# A nanobody against a DUF5666 protein

The target is a DUF5666 domain-containing protein from Propionivibrio.

Target sequence: MRSLLLNALCATVFAFSATTALAADVKMVGVVEKIQLAPDGKSAKATLKDNKSGNSVVLSIGDDETLDKFKDKRIQVGDEIRARFDDAGGNNQSKSFRKTAGC

Starting nanobody, numbered sequentially along the chain: DVQLQASGGGSVQAGGSLRLSCVASQNLFEYSMVGWYRQVPGSQRERVALIFNDDIKYAGSVEGRFTISRDNAKNSIYLQMNNLKPEDSAVYYCRASFKRFYWGQGTQVTVSS

Here is the predicted structure of the unmutated complex.
């Protein structure tokens, strides 16, 4: 007759919080002005024109996902990008490079 | 072709001050992400100060002692360095990011204890 199972609450909250304060990271939203793939296809430079200021910024791209999108034109000149990059070494190394959802 | 010319380095005793200057050969800095970097031999280059979108960032080790500024009429950026410490000794470089990376030649800063 009745089992009292006092349950451990399994709250499976898969909230991936980006709570890390990346002091070196810079964020921007800009339009791609130029994409320069390296001859070996393992790196690229992307020039973004910042939407807010009109400043032009060069980012260094080294992740395969973004490089593939350059190669097959899923990202091209004229696309609006939300970017995050690490400028601690002076190379503006991209950590996130995504087309915006807006039209 | 745009060139950056850095100057103002030298030797000072701890607690002293220096002002670094970086002049661009044309109007580059107004439309750029600009900054000062430094490098000690055997180490990676590190950011000292940065201007982007009217925001200014400093390395924690220099905040309150160093001031970056920009004078667009003179195509120049500056680094005022106050209360210098021996650990500030390095080669200092100015940089702009505009369509490509532009680096000045280094200027040596040496702080004696």
């Amino acid at each position: 007759m009745r089992s009292l199972l006092l349950n451990a609450l399994c709250a499976t909250v898969f909230a991936f919080s980006a709570t890390t304060a990346l002091a070196a990271d810079v964020k921007m939203v800009g339009v791609v002005e130029k994409i320069q793939l390296a001859p070996d296809g393992k790196s690229a430079k992307a020039t973004l024109k910042d939407n807010k200021s009109g400043n032009s910024v060069v980012l260094s791209i080294g992740d395969d996902e973004t490089l593939d999108k350059f190669k097959d034109k899923r990202i091209q000149v004229g696309d609006e990008i939300r970017a995050r990059f690490d400028d601690a070494g002076g190379n503006n190394q991209s950590k996130s490079f995504r087309k915006t959802a807006g039209c | 072709d745009v060139q950056l010319q850095a100057s103002g380095g030298g030797s000072v005793q701890a607690g002293g001050s220096l002002r670094l200057s970086c002049v661009a050969s044309q109007n580059l800095f107004e439309y750029s992400m600009v900054g000062w970097y430094r490098q000690v031999p055997g180490s990676q280059r590190e950011r000292v100060a940065l201007i982007f979108n009217d925001d200014i960032k400093y390395a924690g080790s220099v905040e309150g002692r160093f001031t970056i500024s920009r004078d667009n009429a003179k195509n120049s950026i500056y680094l005022q360095m106050n209360n210098l410490k021996p650990e500030d000794s390095a080669v200092y470089y100015c940089r702009a990011s505009f369509k490509r990376f532009y680096w000045g030649q280094g200027t040596q800063v040496t702080v004696s204890s």

Every structure and outcome described here comes from a computational model, and none is measured.

## 1. Tyr31Arg/Phe52Asp

With Tyr31Arg/Phe52Asp, predicted affinity falls, and the starting nanobody remains the working design. The binder's Tyr31, in CDR1, makes a backbone hydrogen bond with target Ser56, while its Phe52, in CDR2, rests against target Val26, Met28 and Val57. The candidate cannot be placed reliably, so its contacts are unknown. Burying a carboxylate in that hydrophobic patch would be costly, but either swap could be responsible.

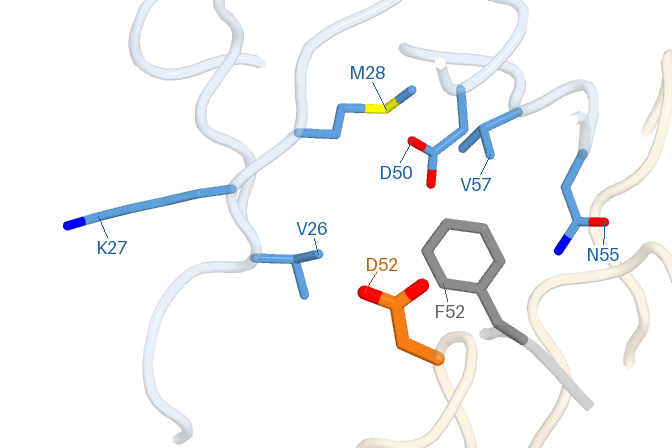
Phe52Asp near target Val26, Met28 and Val57, with the old side chain gray, the new one orange and target residues blue. Dashes in these pictures mark polar contacts in a single prediction; some don't hold up in repeat predictions, and the text doesn't count them.

## 2. Asn53Tyr/Arg95Asn

Asn53Tyr/Arg95Asn is predicted to weaken binding greatly. In the working design, CDR2's Asn53 hydrogen-bonds to target Asp50 and Ser53. CDR3's Arg95 forms a salt bridge with target Asp87 and hydrogen bonds to the Gly90 backbone and Asn92. No dependable pose emerges, though a short, neutral asparagine seems unlikely to replace arginine's reach and charge.

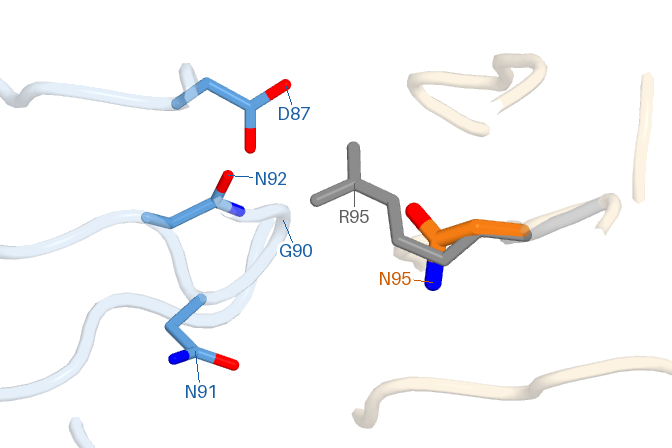
Arg95Asn, laid onto the earlier pose, near target Asp87, Gly90 and Asn92.

## 3. Met33Tyr/Phe101Asp

Computed binding goes down sharply with Met33Tyr/Phe101Asp. The binder's Met33, in CDR1, lies against target Val57, Phe85 and Asp87, and its Phe101, in CDR3, covers target Lys45, Val58, Asn91 and Asn92. The new pose is uncertain. A rigid ring may crowd the first site, or a charge may suit the second poorly.

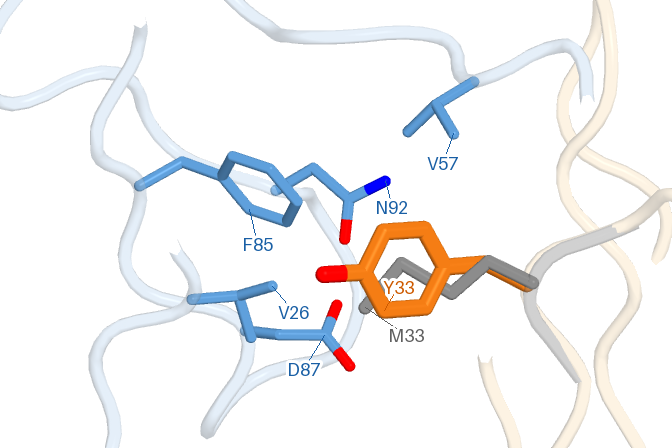
Met33Tyr, laid onto the earlier pose, near target Val57, Phe85 and Asp87.

## 4. Ser97Ala/Phe98Gly

Predicted affinity rises with the CDR3 swaps Ser97Ala/Phe98Gly, which enter the working design. Alanine gives up serine's hydrogen bonds to target Asn92 and the Val58 backbone. Position 98 loses its ring contact with target Ser56 but gains a backbone hydrogen bond with Val58, and the binder's Lys99 now meets Ser56. Smaller side chains may let the loop settle against this target strand, outweighing some lost contacts at framework Tyr37.

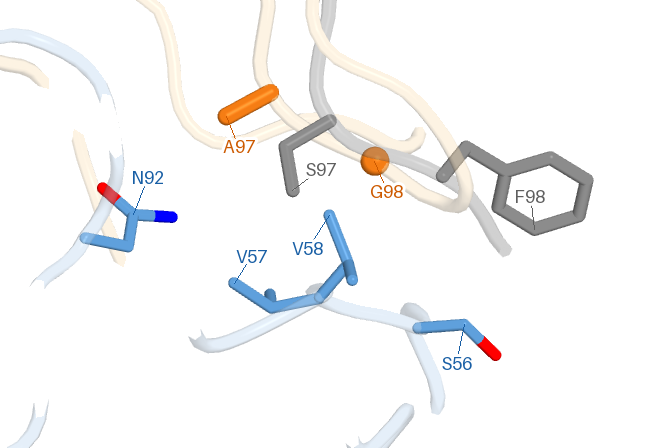
Ser97Ala/Phe98Gly beside target Ser56, Val57, Val58 and Asn92.

## 5. Phe52Leu/Gly98Tyr

The Phe52Leu/Gly98Tyr candidate is less likely to bind, by the model, and is set aside. Where phenylalanine presses against target Val26 and Met28, leucine only grazes Val26, Asn55 and Val57. The binder's Tyr98 reaches target Ser56, but the backbone bond with Val58 disappears. Poorer hydrophobic coverage and lost strand pairing are both plausible causes.

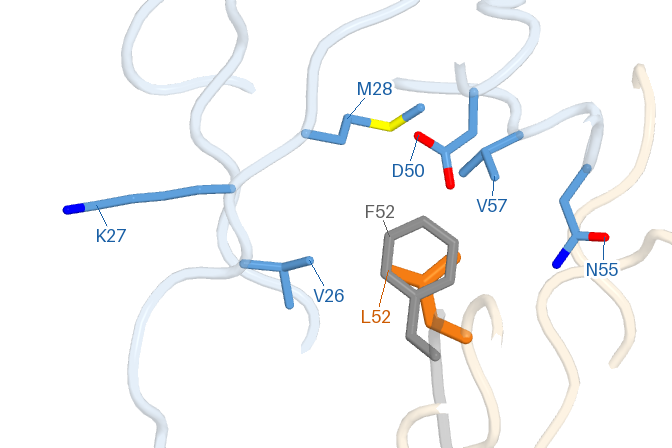
Phe52Leu near target Val26, Met28, Asn55 and Val57.

## 6. Glu30Arg/Ser32Ala

Glu30Arg/Ser32Ala, in CDR1, is predicted to strengthen binding greatly, and both swaps are carried forward. The binder's Arg30 brushes target Asn55, whereas glutamate has no steady partner, and Ala32 loses serine's faint contact with the same residue. Framework Tyr37 regains its contacts with the target's Asp87 backbone, Gly89 and Gly90. These modest changes do not explain so large a gain; loop shape or overall charge may contribute.

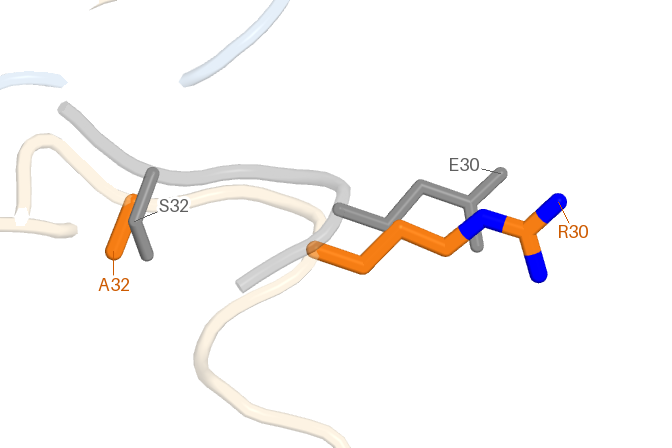
Glu30Arg/Ser32Ala, with no target residue close enough to be drawn.

## 7. Tyr31Arg/Arg100Leu

For Tyr31Arg/Arg100Leu, predicted affinity falls steeply, so the working design stands. Like tyrosine, the binder's Arg31 lies against target Asn55, and it adds a backbone hydrogen bond there. Leu100, in CDR3, loses arginine's light touch on target Val58. Binder Tyr37 also shifts from target Gly89 and Gly90 toward Ala88. The swapped residues' own contacts account for little of the drop.

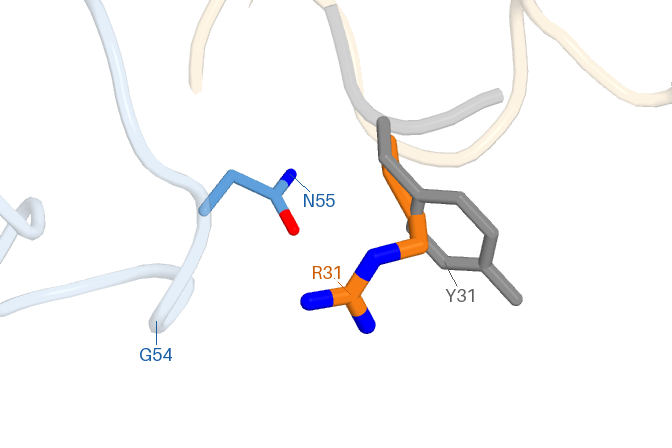
Tyr31Arg beside target Gly54 and Asn55.

## 8. Ala97Ser/Gly98Phe

Restoring the starting residues with Ala97Ser/Gly98Phe makes computed binding go down sharply, and neither swap is kept. The binder's Ser97 recovers its hydrogen bonds to target Val58 and Asn92, and Phe98 again meets target Ser56. However, the backbone bonds from binder 98 to target Val58 and from binder Lys99 to target Thr47 vanish. As in candidate 4, main-chain pairing appears more valuable than the serine's bonds.

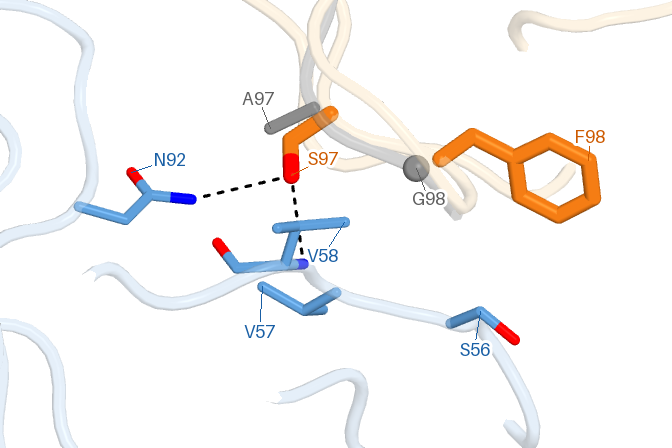
Ala97Ser/Gly98Phe beside target Ser56, Val57, Val58 and Asn92.

## 9. Lys57Asn/Phe101Ser

Lys57Asn/Phe101Ser leaves the nanobody far less likely to bind, by the model, and is dropped. CDR2's Lys57 only skims target Asp25 and Val26, while binder Phe101 covers a broad surface around target Val58. Neither replacement keeps a steady contact. Position 101 loses more, making it the likelier cause, although the swaps are not tested apart.

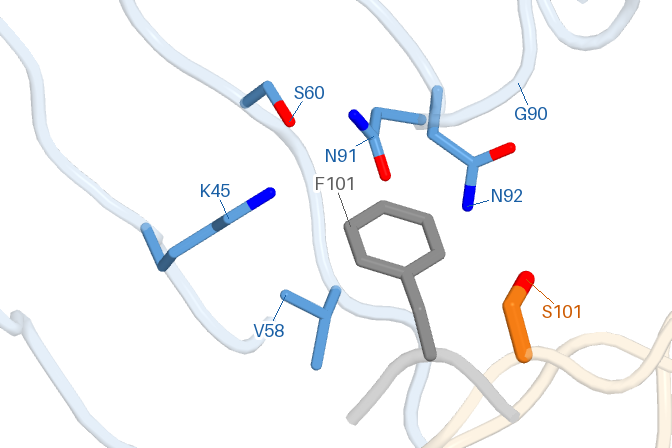
Phe101Ser near target Lys45, Val58, Asn91 and Asn92.

## 10. Arg100Ser/Phe101Val

Computed binding holds about level with Arg100Ser/Phe101Val, and the working design is unchanged. The binder's Ser100 grazes target Val58 much as arginine does. Val101 trades the ring's broad coverage for light contacts with target Val58, Gly90 and Asn92. An aromatic ring is therefore not indispensable in this pairing, perhaps because valine preserves some nonpolar contact.

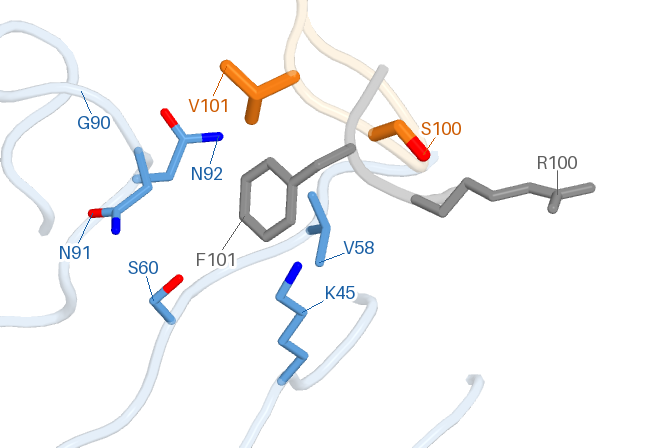
Arg100Ser/Phe101Val near target Lys45, Val58, Gly90 and Asn92.

## 11. Arg30Ile/Met33Ser

A large fall in predicted affinity follows Arg30Ile/Met33Ser, which is not adopted. The binder's Ile30 brushes target Asn55 just as arginine does, but Ser33 loses methionine's contacts with target Phe85 and Asp87. Serine probably leaves that space underfilled, even though binder Phe52 now reaches Phe85. Losing the charge at position 30 may also matter.

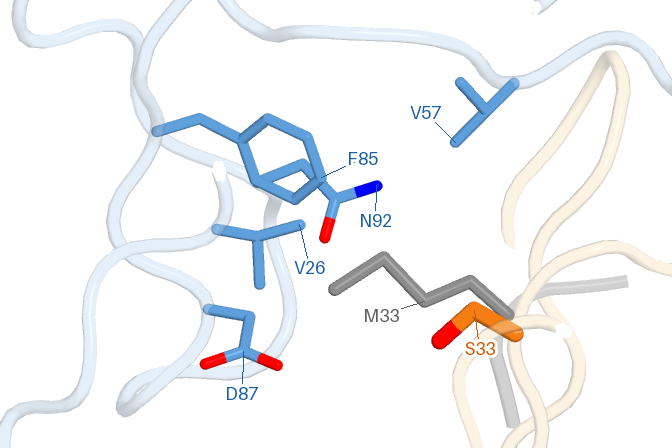
Met33Ser near target Val57, Phe85 and Asp87.

## 12. Asn53Arg/Gly98Leu

With Asn53Arg/Gly98Leu, computed binding goes up, giving a new working design. The binder's Arg53 replaces hydrogen bonds to target Asp50 and Ser53 with a salt bridge to Asp50, and it lies along target Lys52 despite their like charges. Binder Leu98 adds contact with target Ser56 while keeping the backbone bond with Val58, so that pairing does not require glycine. Either swap, or both, could supply the gain.

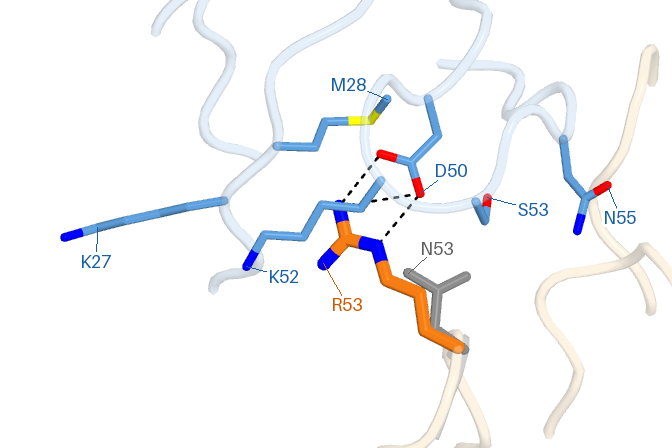
Asn53Arg near target Asp50, Lys52 and Ser53.

## 13. Arg95Leu/Leu98Tyr

Arg95Leu/Leu98Tyr is predicted to weaken binding substantially and is discarded. The binder's Leu95 still touches target Gly90, but loses both the hydrogen bond to its backbone and the salt bridge with target Asp87. Binder Met33 and Tyr37 lose contacts with Asp87 too. Because Tyr98 preserves leucine's contacts, the disrupted network around this acidic residue is the likelier explanation.

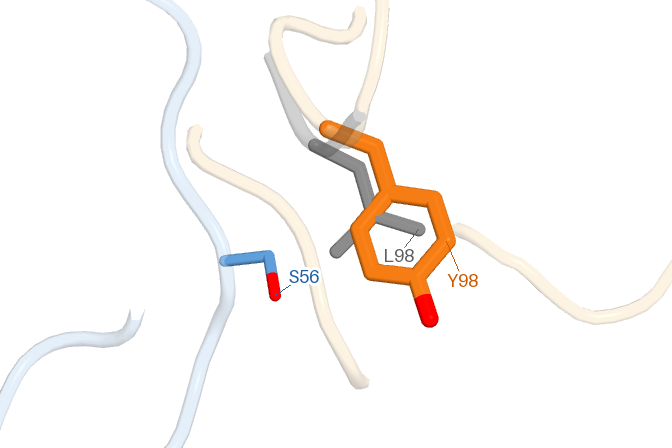
Leu98Tyr beside target Ser56.

## 14. Leu98Tyr/Lys99His

Predicted affinity is essentially unchanged by Leu98Tyr/Lys99His, so the working design stays. The binder's Tyr98 keeps the contact with target Ser56 and the backbone bond with Val58. His99 retains lysine's backbone bond to target Thr47 and also meets Ser56. Side chains here seem exchangeable while the main chain stays paired, which points further toward Arg95Leu as the cause of candidate 13's loss.

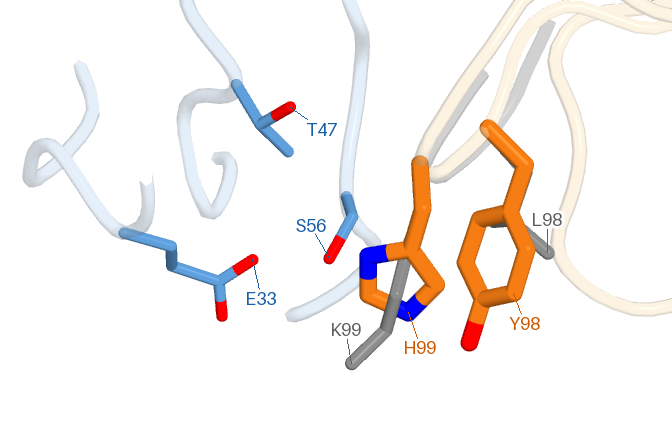
Leu98Tyr/Lys99His near target Glu33, Thr47 and Ser56.

## 15. Arg53Lys/Phe101Leu

By the model, Arg53Lys/Phe101Leu is much less likely to bind, and it is not kept. The swaps replace the binder's arginine at target Asp50 and its ring over target Val58, and no trustworthy pose results. Lysine keeps the charge but lacks arginine's flat, multiply hydrogen-bonding head. Since valine is tolerated at 101 in candidate 10, the lysine is suspect, though leucine's shape could also fit poorly.

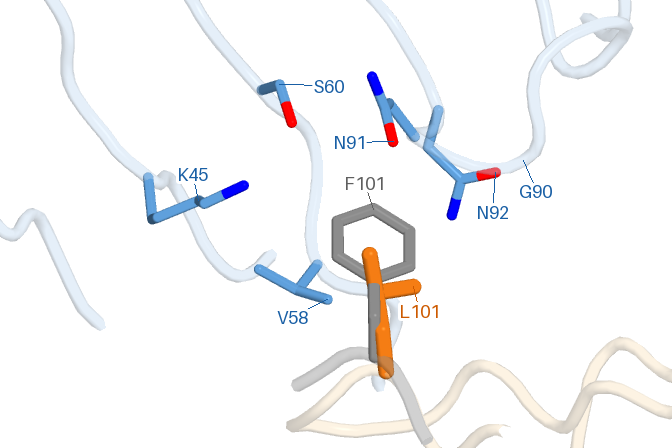
Phe101Leu near target Lys45, Val58, Asn91 and Asn92.

## 16. Arg53Lys/Phe101Thr

Computed binding goes far down with Arg53Lys/Phe101Thr, leaving the working design in place. The same contacts with target Asp50 and Val58 are at stake, and the pose is again unresolved. Threonine resembles valine in shape but is more polar. The shared lysine could explain both this loss and the previous one, but it is never tested alone.

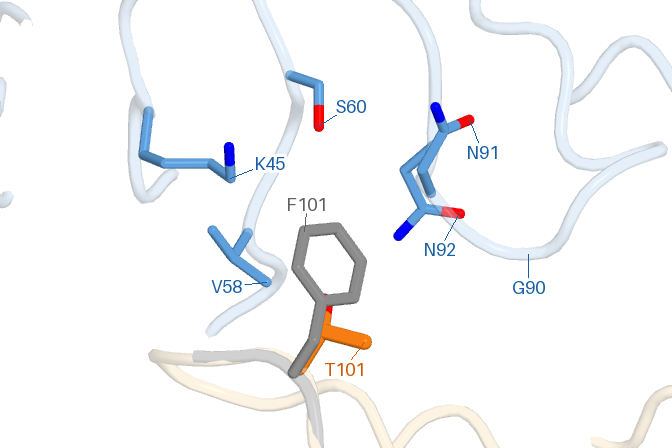
Phe101Thr, laid onto the earlier pose, near target Lys45, Val58, Asn91 and Asn92.

## What the predictions favor

The best design is candidate 12, which differs from the start by Glu30Arg/Ser32Ala/Asn53Arg/Ser97Ala/Phe98Leu. Its predicted binding is far stronger, and its interface is modelled with confidence.

Final sequence: DVQLQASGGGSVQAGGSLRLSCVASQNLFRYAMVGWYRQVPGSQRERVALIFRDDIKYAGSVEGRFTISRDNAKNSIYLQMNNLKPEDSAVYYCRAALKRFYWGQGTQVTVSS

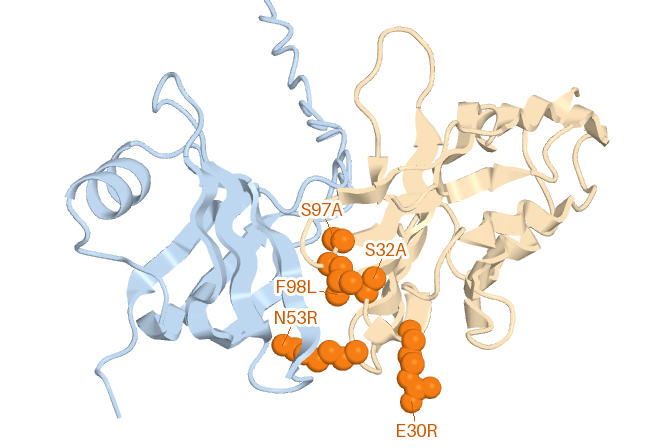
The final complex, with the target pale blue, the binder pale orange and side chains that differ from the start as orange spheres.

The predictions favor arginine opposite two target aspartates: binder Arg95 at Asp87, and binder Arg53 at Asp50. Framework Tyr37, Arg47 and Trp103 support the former by contacting the target loop from Asp87 to Gly90.

They also favor a CDR3 whose backbone bonds to target Val58 and Thr47. With alanine at binder position 97, position 98 can make its bond as glycine, leucine or, in some settings, tyrosine. In CDR1, Arg30 and Ala32 are favored as a pair for reasons the contacts leave unclear, alongside Tyr31 at target Asn55.

Nonpolar side chains complete the interface: binder Met33 against target Phe85, Phe52 against target Val26 and Val57, and Phe101 over target Val58, where valine is tolerated together with Ser100.

The changes to avoid are small polar or acidic residues at those nonpolar sites, replacement of Arg53 or Arg95, arginine at 31, and a return to Ser97 with Phe98. Because every candidate carries two swaps, each preference for a single position remains an inference.